The surface that this nanobody covers is mostly β-strand, edged by loops, and it mixes threonines and valines with charged residues of both signs. It belongs to a MoaF-like domain-containing protein from Pseudonocardiaceae. All structures and outcomes described here come from a predictive model rather than measurement, and real binding may differ.

Target sequence: MAAQLVGKTFAADLGPLQVRCTYESATRMTFVVTSGAGMTADGHTETVDVEIVEIRPQVYLVSWQEADGATVVHVEDLAASTLQSIVTLDGRLHRLTGTIKEI

Starting nanobody: QVQLVESGGGLVQAGGSLRLSCAASGFTVSDYPMHWYRQAPGKEREWVAAILPRNGVTHYADSVKGRFTISRDNAKNTVYLQMNSLKPEDTAVYYCNVSDIRGGRVLLDYWGQGTQVTVSS

Predicted starting complex, target first:
């Protein structure tokens, strides 16, 4: 059940990368890169099909694929305001950690 | 055919205000992410602001946050950029963009021809 995410926008601060994620439904999210830190373009926007799994109250596993072939997994802990982000692209796994906050 | 036409640029003194317009045709502005970008001479194009479909959620680059406001008028199929407290470093050609990447595909990616904003001291 993704009720705490749907209809809301979150600020994901992953150190050099800052992203804004709007959950339009339990299966759809649009993100905007507000600071790409040279790794991706500022303003880059994509609407993705998400899978959301509630691990426990206020903690969500969210996964999707991006147009460039990246697979992204987030663990969004809204109780602690923490975010674990795993991006796999071109056979390489990247892990970023940071914060997530409703805005 | 998709078309984006910017207007409202001009010469303004520092501290002044301008409102840019982006008239869209060939698609409904409230159904797609809409952006403003700018490019100063000798610099790379810089993202300025976004407005998201339907709910109208907005986002801004840090350099303009608090001074610029993106909005839209769905009846006129037009996106605006209200620019207040203008500084000489805001001098640039401003571009409107629709960019819709969905389901792993680029569905729309169109740019206007731009409108010049010049901020004098």
């Amino acid at each position: 059940m993704a009720a705490q995410l749907v209809g809301k926008t979150f600020a994901a601060d992953l150190g050099p990368l800052q992203v804004r994620c709007t959950y339009e439904s339990a299966t759809r999210m649009t993100f905007v890169v507000t600071s790409g830190a040279g790794m991706t373009a500022d303003g880059h926007t994509e609407t993705v099909d998400v899978e959301i799994v509630e691990i426990r109250p206020q903690v969500y596993l969210v996964s999707w694929q991006e147009a460039d072939g990246a697979t992204v997994v987030h663990v969004e802990d809204l109780a602690a305001s923490t975010l674990q982000s795993i991006v796999t692209l071109d056979g390489r796994l990247h892990r970023l950690t940071g914060t997530i906050k409703e805005i | 055919q998709v078309q984006l036409v910017e207007s409202g640029g001009g010469l303004v003194q520092a501290g002044g205000s301008l409102r840019l317009s982006c008239a869209a045709s060939g698609f409904t502005v409230s159904d797609y992410p809409m952006h403003w970008y700018r490019q100063a001479p000798g610099k790379e194009r810089e993202w300025v602001a976004a407005i998201l479909p339907r709910n109208g959620v907005t986002h801004y680059a840090d350099s303009v946050k608090g001074r610029f406001t993106i909005s839209r008028d769905n009846a006129k199929n037009t996106v605006y950029l209200q620019m207040n407290s203008l500084k000489p470093e805001d001098t640039a050609v401003y571009y409107c963009n629709v960019s819709d990447i969905r389901g792993g595909r680029v569905l729309l990616d169109y740019w206007g021809q731009g409108t010049q904003v010049t901020v004098s001291s």

Residues are numbered sequentially along each chain, not by an antibody scheme. Each candidate is made from, and compared with, the best design so far, called the working design.

The first candidate carries L52D in CDR2, where Leu52 rests against the target's Thr30. With this swap, the binder ends up binding far worse in the prediction. It adopts a different pose, with Asp52 against the target's Gly38. A carboxylate is costly to bury and probably cannot replace leucine's nonpolar contact.

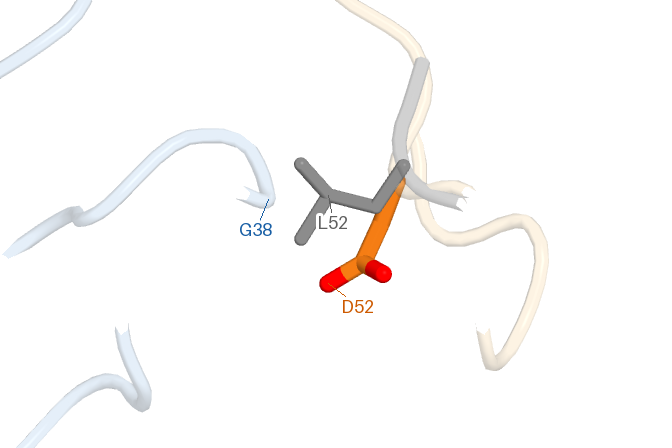
L52D near target Gly38, with the old binder laid onto the new pose, the old side chain gray, the new one orange and target residues blue. Each close-up shows one of several predicted models, with close polar atoms joined by dashes; the description keeps to bonds found in a majority of the models.

R54Y, also in CDR2, replaces an arginine that only grazes the target's Glu24. Built from the starting sequence, this variant is the stronger predicted binder and becomes the working design. Tyr54 makes no lasting contact with the target, so the contacts do not explain the gain.

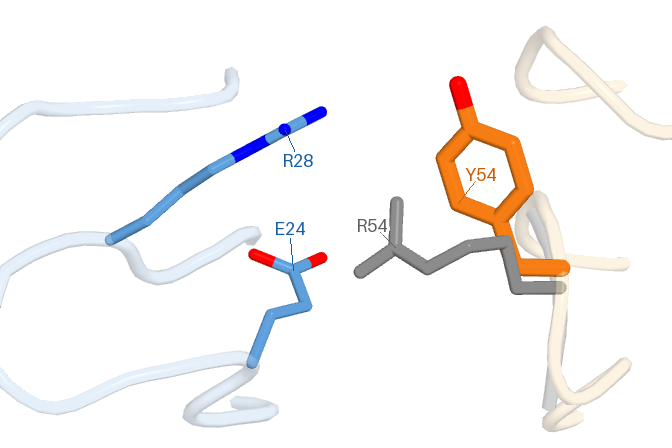
R54Y with target Glu24 and Arg28.

In CDR3, G104R replaces a glycine that brushes the target's Ala67. The variant is expected to engage the target less strongly than the working design does. Arg104 lightly touches the target's Gln65, Glu66, Ala67 and Gly69, and the binder's Gly103 gains a backbone hydrogen bond to Ala67, but its Arg102 comes off the target's Thr47. In this version of the loop, the glancing contacts may not repay that loss.

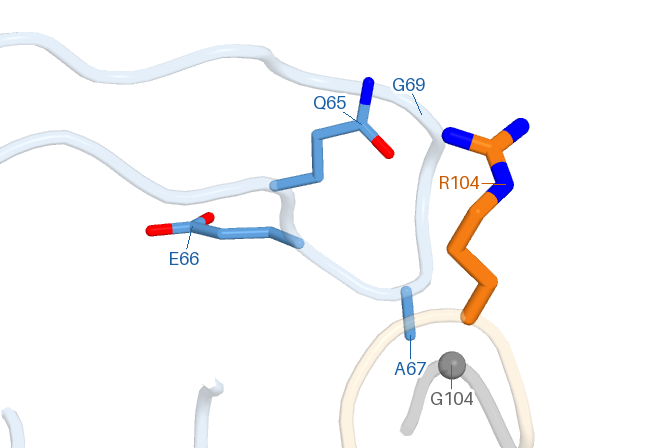
G104R with target Gln65, Glu66, Ala67 and Gly69.

The next candidate combines H35N, I101K and R102N. His35, in CDR1, hydrogen-bonds to the target's Thr45. In CDR3, Ile101 lies against the target's Glu46 and shares a backbone hydrogen bond with Thr47, while Arg102 rests on Thr47 near the similarly charged Arg28. Versus the working design, the combination is predicted to bind far worse. No reliable pose emerges, perhaps because several contacts along one strand are disturbed together, and no single swap can be blamed.

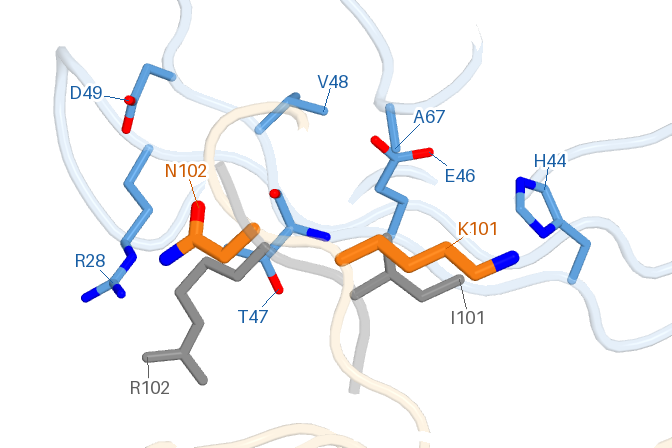
I101K and R102N with target Arg28, His44, Glu46, Thr47, Val48, Asp49 and Ala67.

G104L gives the glycine beside the target's Ala67 a nonpolar side chain. Owing to this swap, the modelled complex weakens. Leu104 settles against Ala67, and the binder's Gly103 gains a backbone hydrogen bond to the same residue. These additions do not explain the decline, though the loop may miss glycine's flexibility.

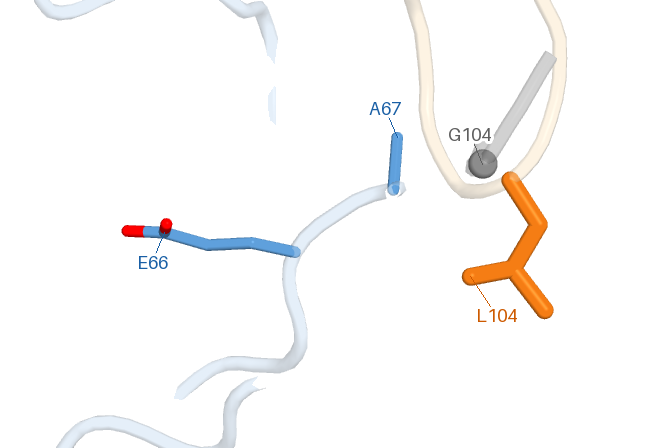
G104L with target Glu66 and Ala67.

I101F replaces the isoleucine that leans on the target's Glu46 and pairs its backbone with Thr47. The variant's computed affinity is far lower than that of the working design. Phe101 reaches the target's His44 as well as Glu46, but the backbone hydrogen bond disappears. The ring may fit poorly enough to pull the loop away from the strand.

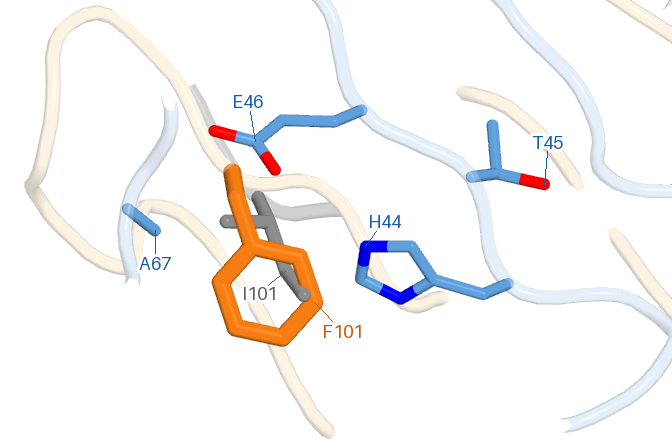
I101F with target His44, Thr45, Glu46 and Ala67.

I101T puts a smaller, polar residue at the same position beside the target's Glu46 and Thr47. Here the binder ends up with worse predicted binding. Thr101 keeps both the packing and the backbone bond. Since threonine shares isoleucine's β-branching, the loss plausibly reflects its smaller nonpolar surface.

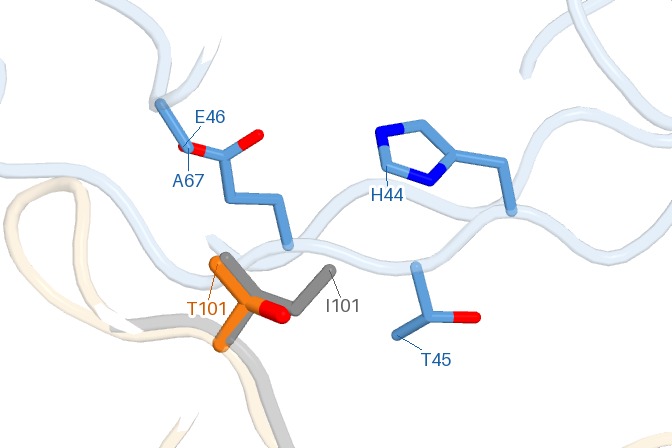
I101T with target His44, Thr45, Glu46 and Ala67.

L52D is then tried with Tyr54 present, in a design whose Leu52 touches the target's Thr30 and Val32. This candidate is by far the weaker predicted binder. It finds no dependable pose, which again suggests that this nonpolar patch does not accept a charge.

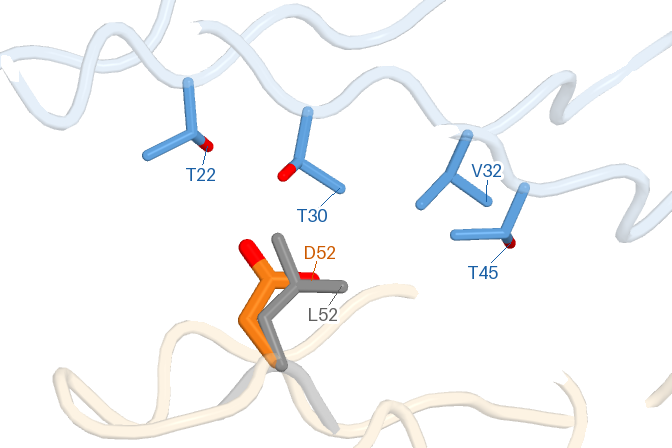
L52D laid onto the earlier design's pose, with target Thr22, Thr30, Val32 and Thr45.

I101V, R102G and G103S together alter the CDR3 stretch where Ile101 meets the target's Glu46 and Thr47, Arg102 rests on Thr47 near Arg28, and Gly103 skims Thr47. The variant engages the target less strongly in the prediction. Val101 retains isoleucine's contacts, but Gly102 merely grazes the target's Glu46 and Thr47, and Ser103 grazes Arg28, Thr47, Val48 and Asp49. The binder's Arg105 also approaches the target's Arg28. Thinner packing and charge repulsion could both contribute.

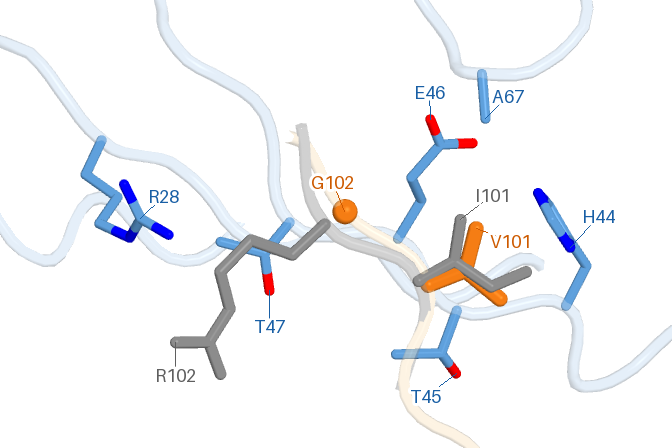
I101V and R102G with target Arg28, His44, Thr45, Glu46, Thr47 and Ala67.

L52Y substitutes an aromatic ring for the leucine on the target's Thr30 and Val32. Versus the working design, it is expected to bind far worse. No convincing pose is found. Taken with the aspartate results, this suggests that the site needs leucine's size and shape as well as its nonpolar character.

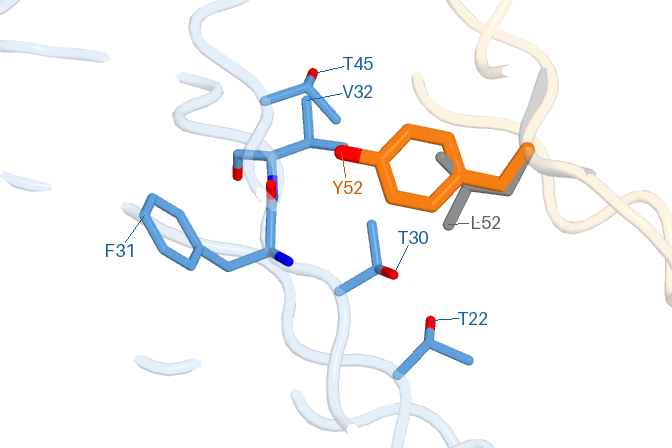
L52Y laid onto the earlier design's pose, with target Thr22, Thr30, Phe31, Val32 and Thr45.

G104F places a ring where glycine brushes the target's Ala67. With this swap the predicted complex weakens greatly. Phe104 lies against the target's Gln65, Ala67 and Gly69, and the binder's Gly103 gains backbone hydrogen bonds to Thr47 and Ala67. As with leucine, the added contacts leave the loss unexplained.

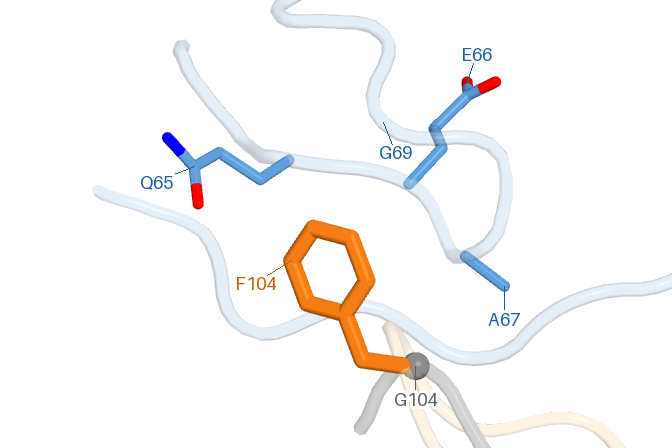
G104F with target Gln65, Glu66, Ala67 and Gly69.

A50V enlarges a CDR2 alanine that only just reaches the target's Val32. The variant's affinity is computed to be higher, and it becomes the working design, retaining Tyr54. Val50 now sits firmly against Val32, so its extra methyl groups probably fill a small gap in a nonpolar contact.

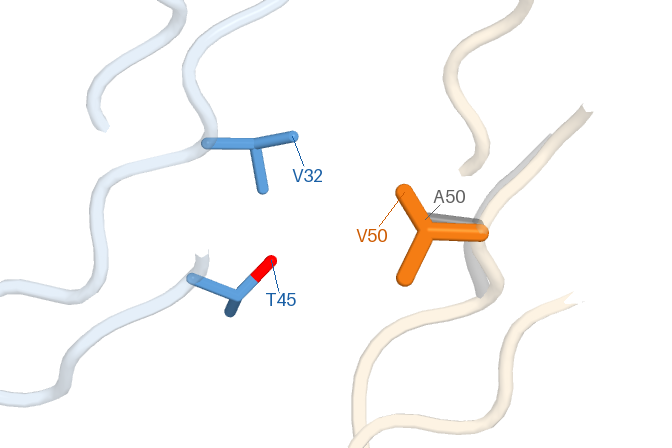
A50V with target Val32 and Thr45.

I101Y returns to the isoleucine beside the target's Glu46 and Thr47. As for this swap, the binder ends up binding worse in the model. Tyr101 contacts the target's His44 and Glu46 and keeps the backbone bond to Thr47, while the binder's Leu52 slips off the target's Val32. Both rings thus do worse than isoleucine, pointing to a poor fit for aromatics whether or not the bond survives.

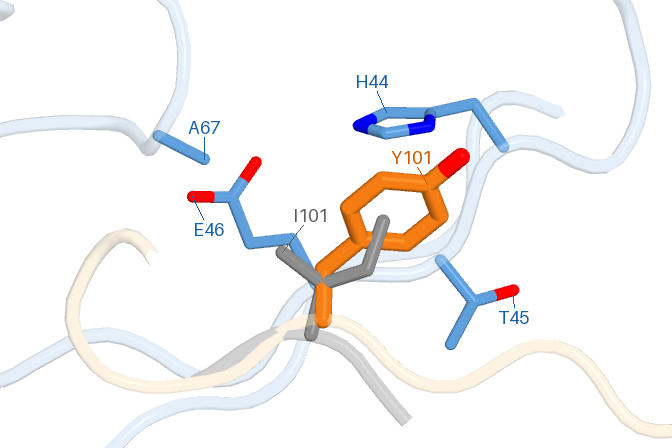
I101Y with target His44, Thr45, Glu46 and Ala67.

R102A trims the arginine that rests on the target's Thr47 near Arg28. The resulting binder is predicted to be neither clearly stronger nor weaker, and the working design stays. Ala102 hardly reaches Thr47, and the binder's Leu52 loses the target's Val32. Relief from charge repulsion may roughly offset the lost packing.

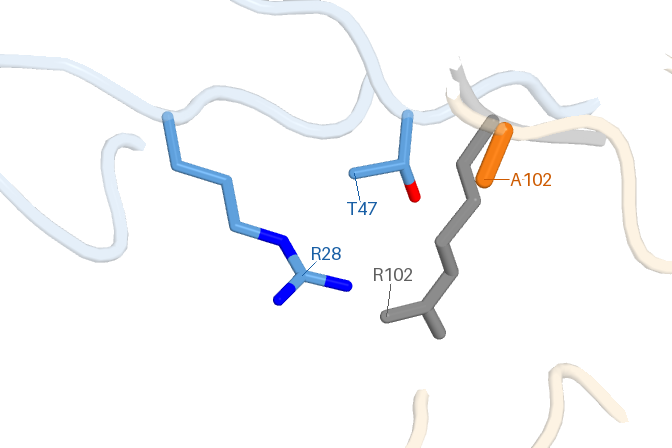
R102A with target Arg28 and Thr47.

Another candidate joins V50A, Y54L and I101T. Val50 presses on the target's Val32, Tyr54 has no stable partner, and Ile101 meets the target's Glu46 and Thr47. The variant is expected to engage the target far less strongly. Ala50 loses steady contact, Leu54 touches the target's Gly7, Thr22 and Glu24, and Thr101 keeps isoleucine's contacts. Alanine at 50 and threonine at 101 each did worse in single comparisons and probably contribute, while leucine's effect cannot be separated.

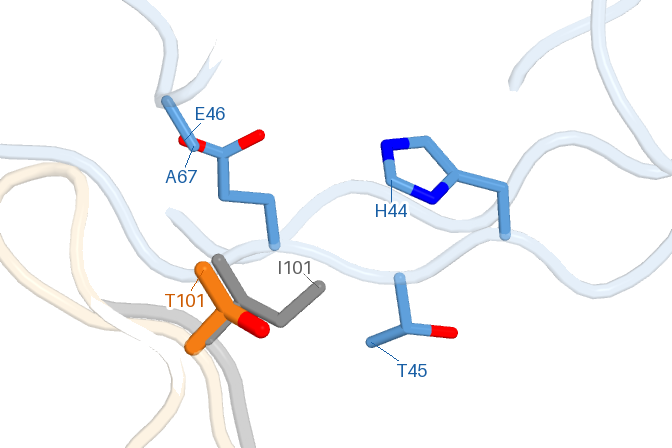
I101T with target His44, Thr45, Glu46 and Ala67.

Y54R, R102Y and G104R come together next, replacing a tyrosine without steady contact, the arginine on the target's Thr47 near Arg28, and the glycine beside its Ala67. Versus the working design, the combination is predicted to bind better, and all three swaps are carried forward. Tyr102 lies against the target's Arg28, Thr47 and Asp49 and hydrogen-bonds to Asp49. Arg104 rests on the target's Gln65 and Ala67, while Arg54 sits near the like-charged Arg28. Tyrosine plausibly suits position 102 because it offers a broad, uncharged face and a hydroxyl. Arginine at 54 and at 104 each fared worse in single comparisons, but no candidate isolates R102Y, so the gain belongs to the combination.

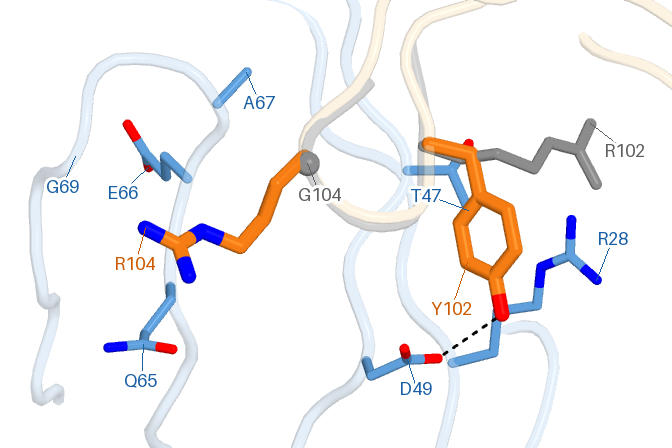
R102Y and G104R with target Arg28, Thr47, Asp49, Gln65, Glu66, Ala67 and Gly69.

N55T changes a CDR2 asparagine that skims the target's Thr22. The modelled complex stays about as strong as before, and the swap is not kept. Thr55 has no persistent contact, suggesting that this peripheral position contributes little.

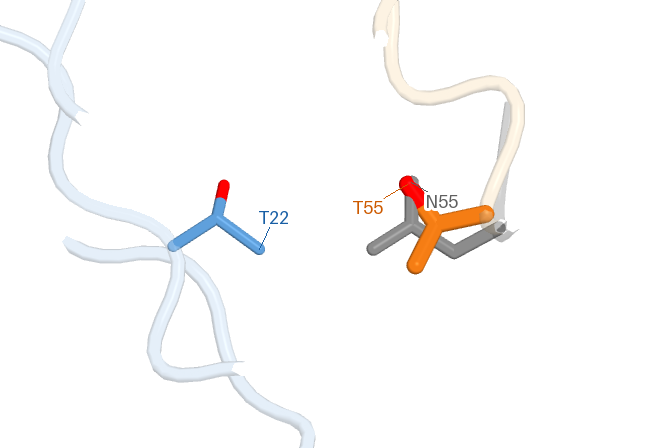
N55T with target Thr22.

H59Q, Y102H and R104S alter the CDR2 histidine on the target's Arg20 and Val32, the tyrosine spanning its Arg28, Thr47 and Asp49, and the arginine on its Gln65 and Ala67. The variant's predicted affinity is lower than that of the working design. Gln59 keeps histidine's partners, and His102 retains Thr47 and the hydrogen bond to Asp49 but no longer packs against Arg28 or Asp49. Ser104 loses steady contact, and the binder's His35 loses its bond to the target's Thr45. Any of these losses may contribute.

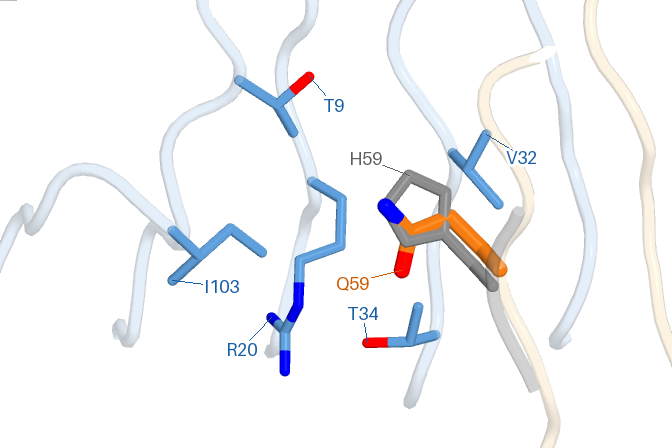
H59Q with target Thr9, Arg20, Val32, Thr34 and Ile103.

The best design overall therefore carries A50V, R102Y and G104R, with position 54 back at its original arginine. Its interface is modelled with confidence, and it is predicted to bind far better than the starting nanobody.

Final nanobody: QVQLVESGGGLVQAGGSLRLSCAASGFTVSDYPMHWYRQAPGKEREWVAVILPRNGVTHYADSVKGRFTISRDNAKNTVYLQMNSLKPEDTAVYYCNVSDIYGRRVLLDYWGQGTQVTVSS

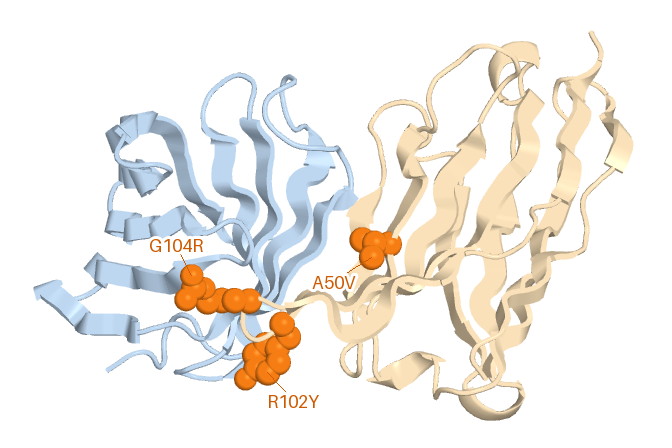
The final complex, with the target pale blue, the binder pale orange and side chains that differ from the start as orange spheres.

The predictions favor a binder that covers the target's Thr30 and Val32 with closely fitting aliphatic side chains, valine at 50 and leucine at 52. Around these, the binder's His59 meets the target's Arg20 and Val32, and its framework Trp47 covers Val32, Thr34, Asp42 and Gly43. The binder's Pro33 rests on the target's Thr45, to which His35 hydrogen-bonds. These supporting residues are never varied alone, so their individual importance remains uncertain.

In CDR3, the predictions favor isoleucine at 101, lying against the target's Glu46 with its backbone paired to Thr47. They also favor tyrosine at 102, spanning the target's Arg28, Thr47 and Asp49, as part of a combination with arginine at 104 on Gln65 and Ala67. They disfavor aspartate or tyrosine at 52, aromatic rings or threonine at 101, and enlarging Gly104 on its own while Arg102 remains. Additional contacts repeatedly accompany weaker predicted binding, so the fit of a side chain appears to matter more than how much of the target it touches.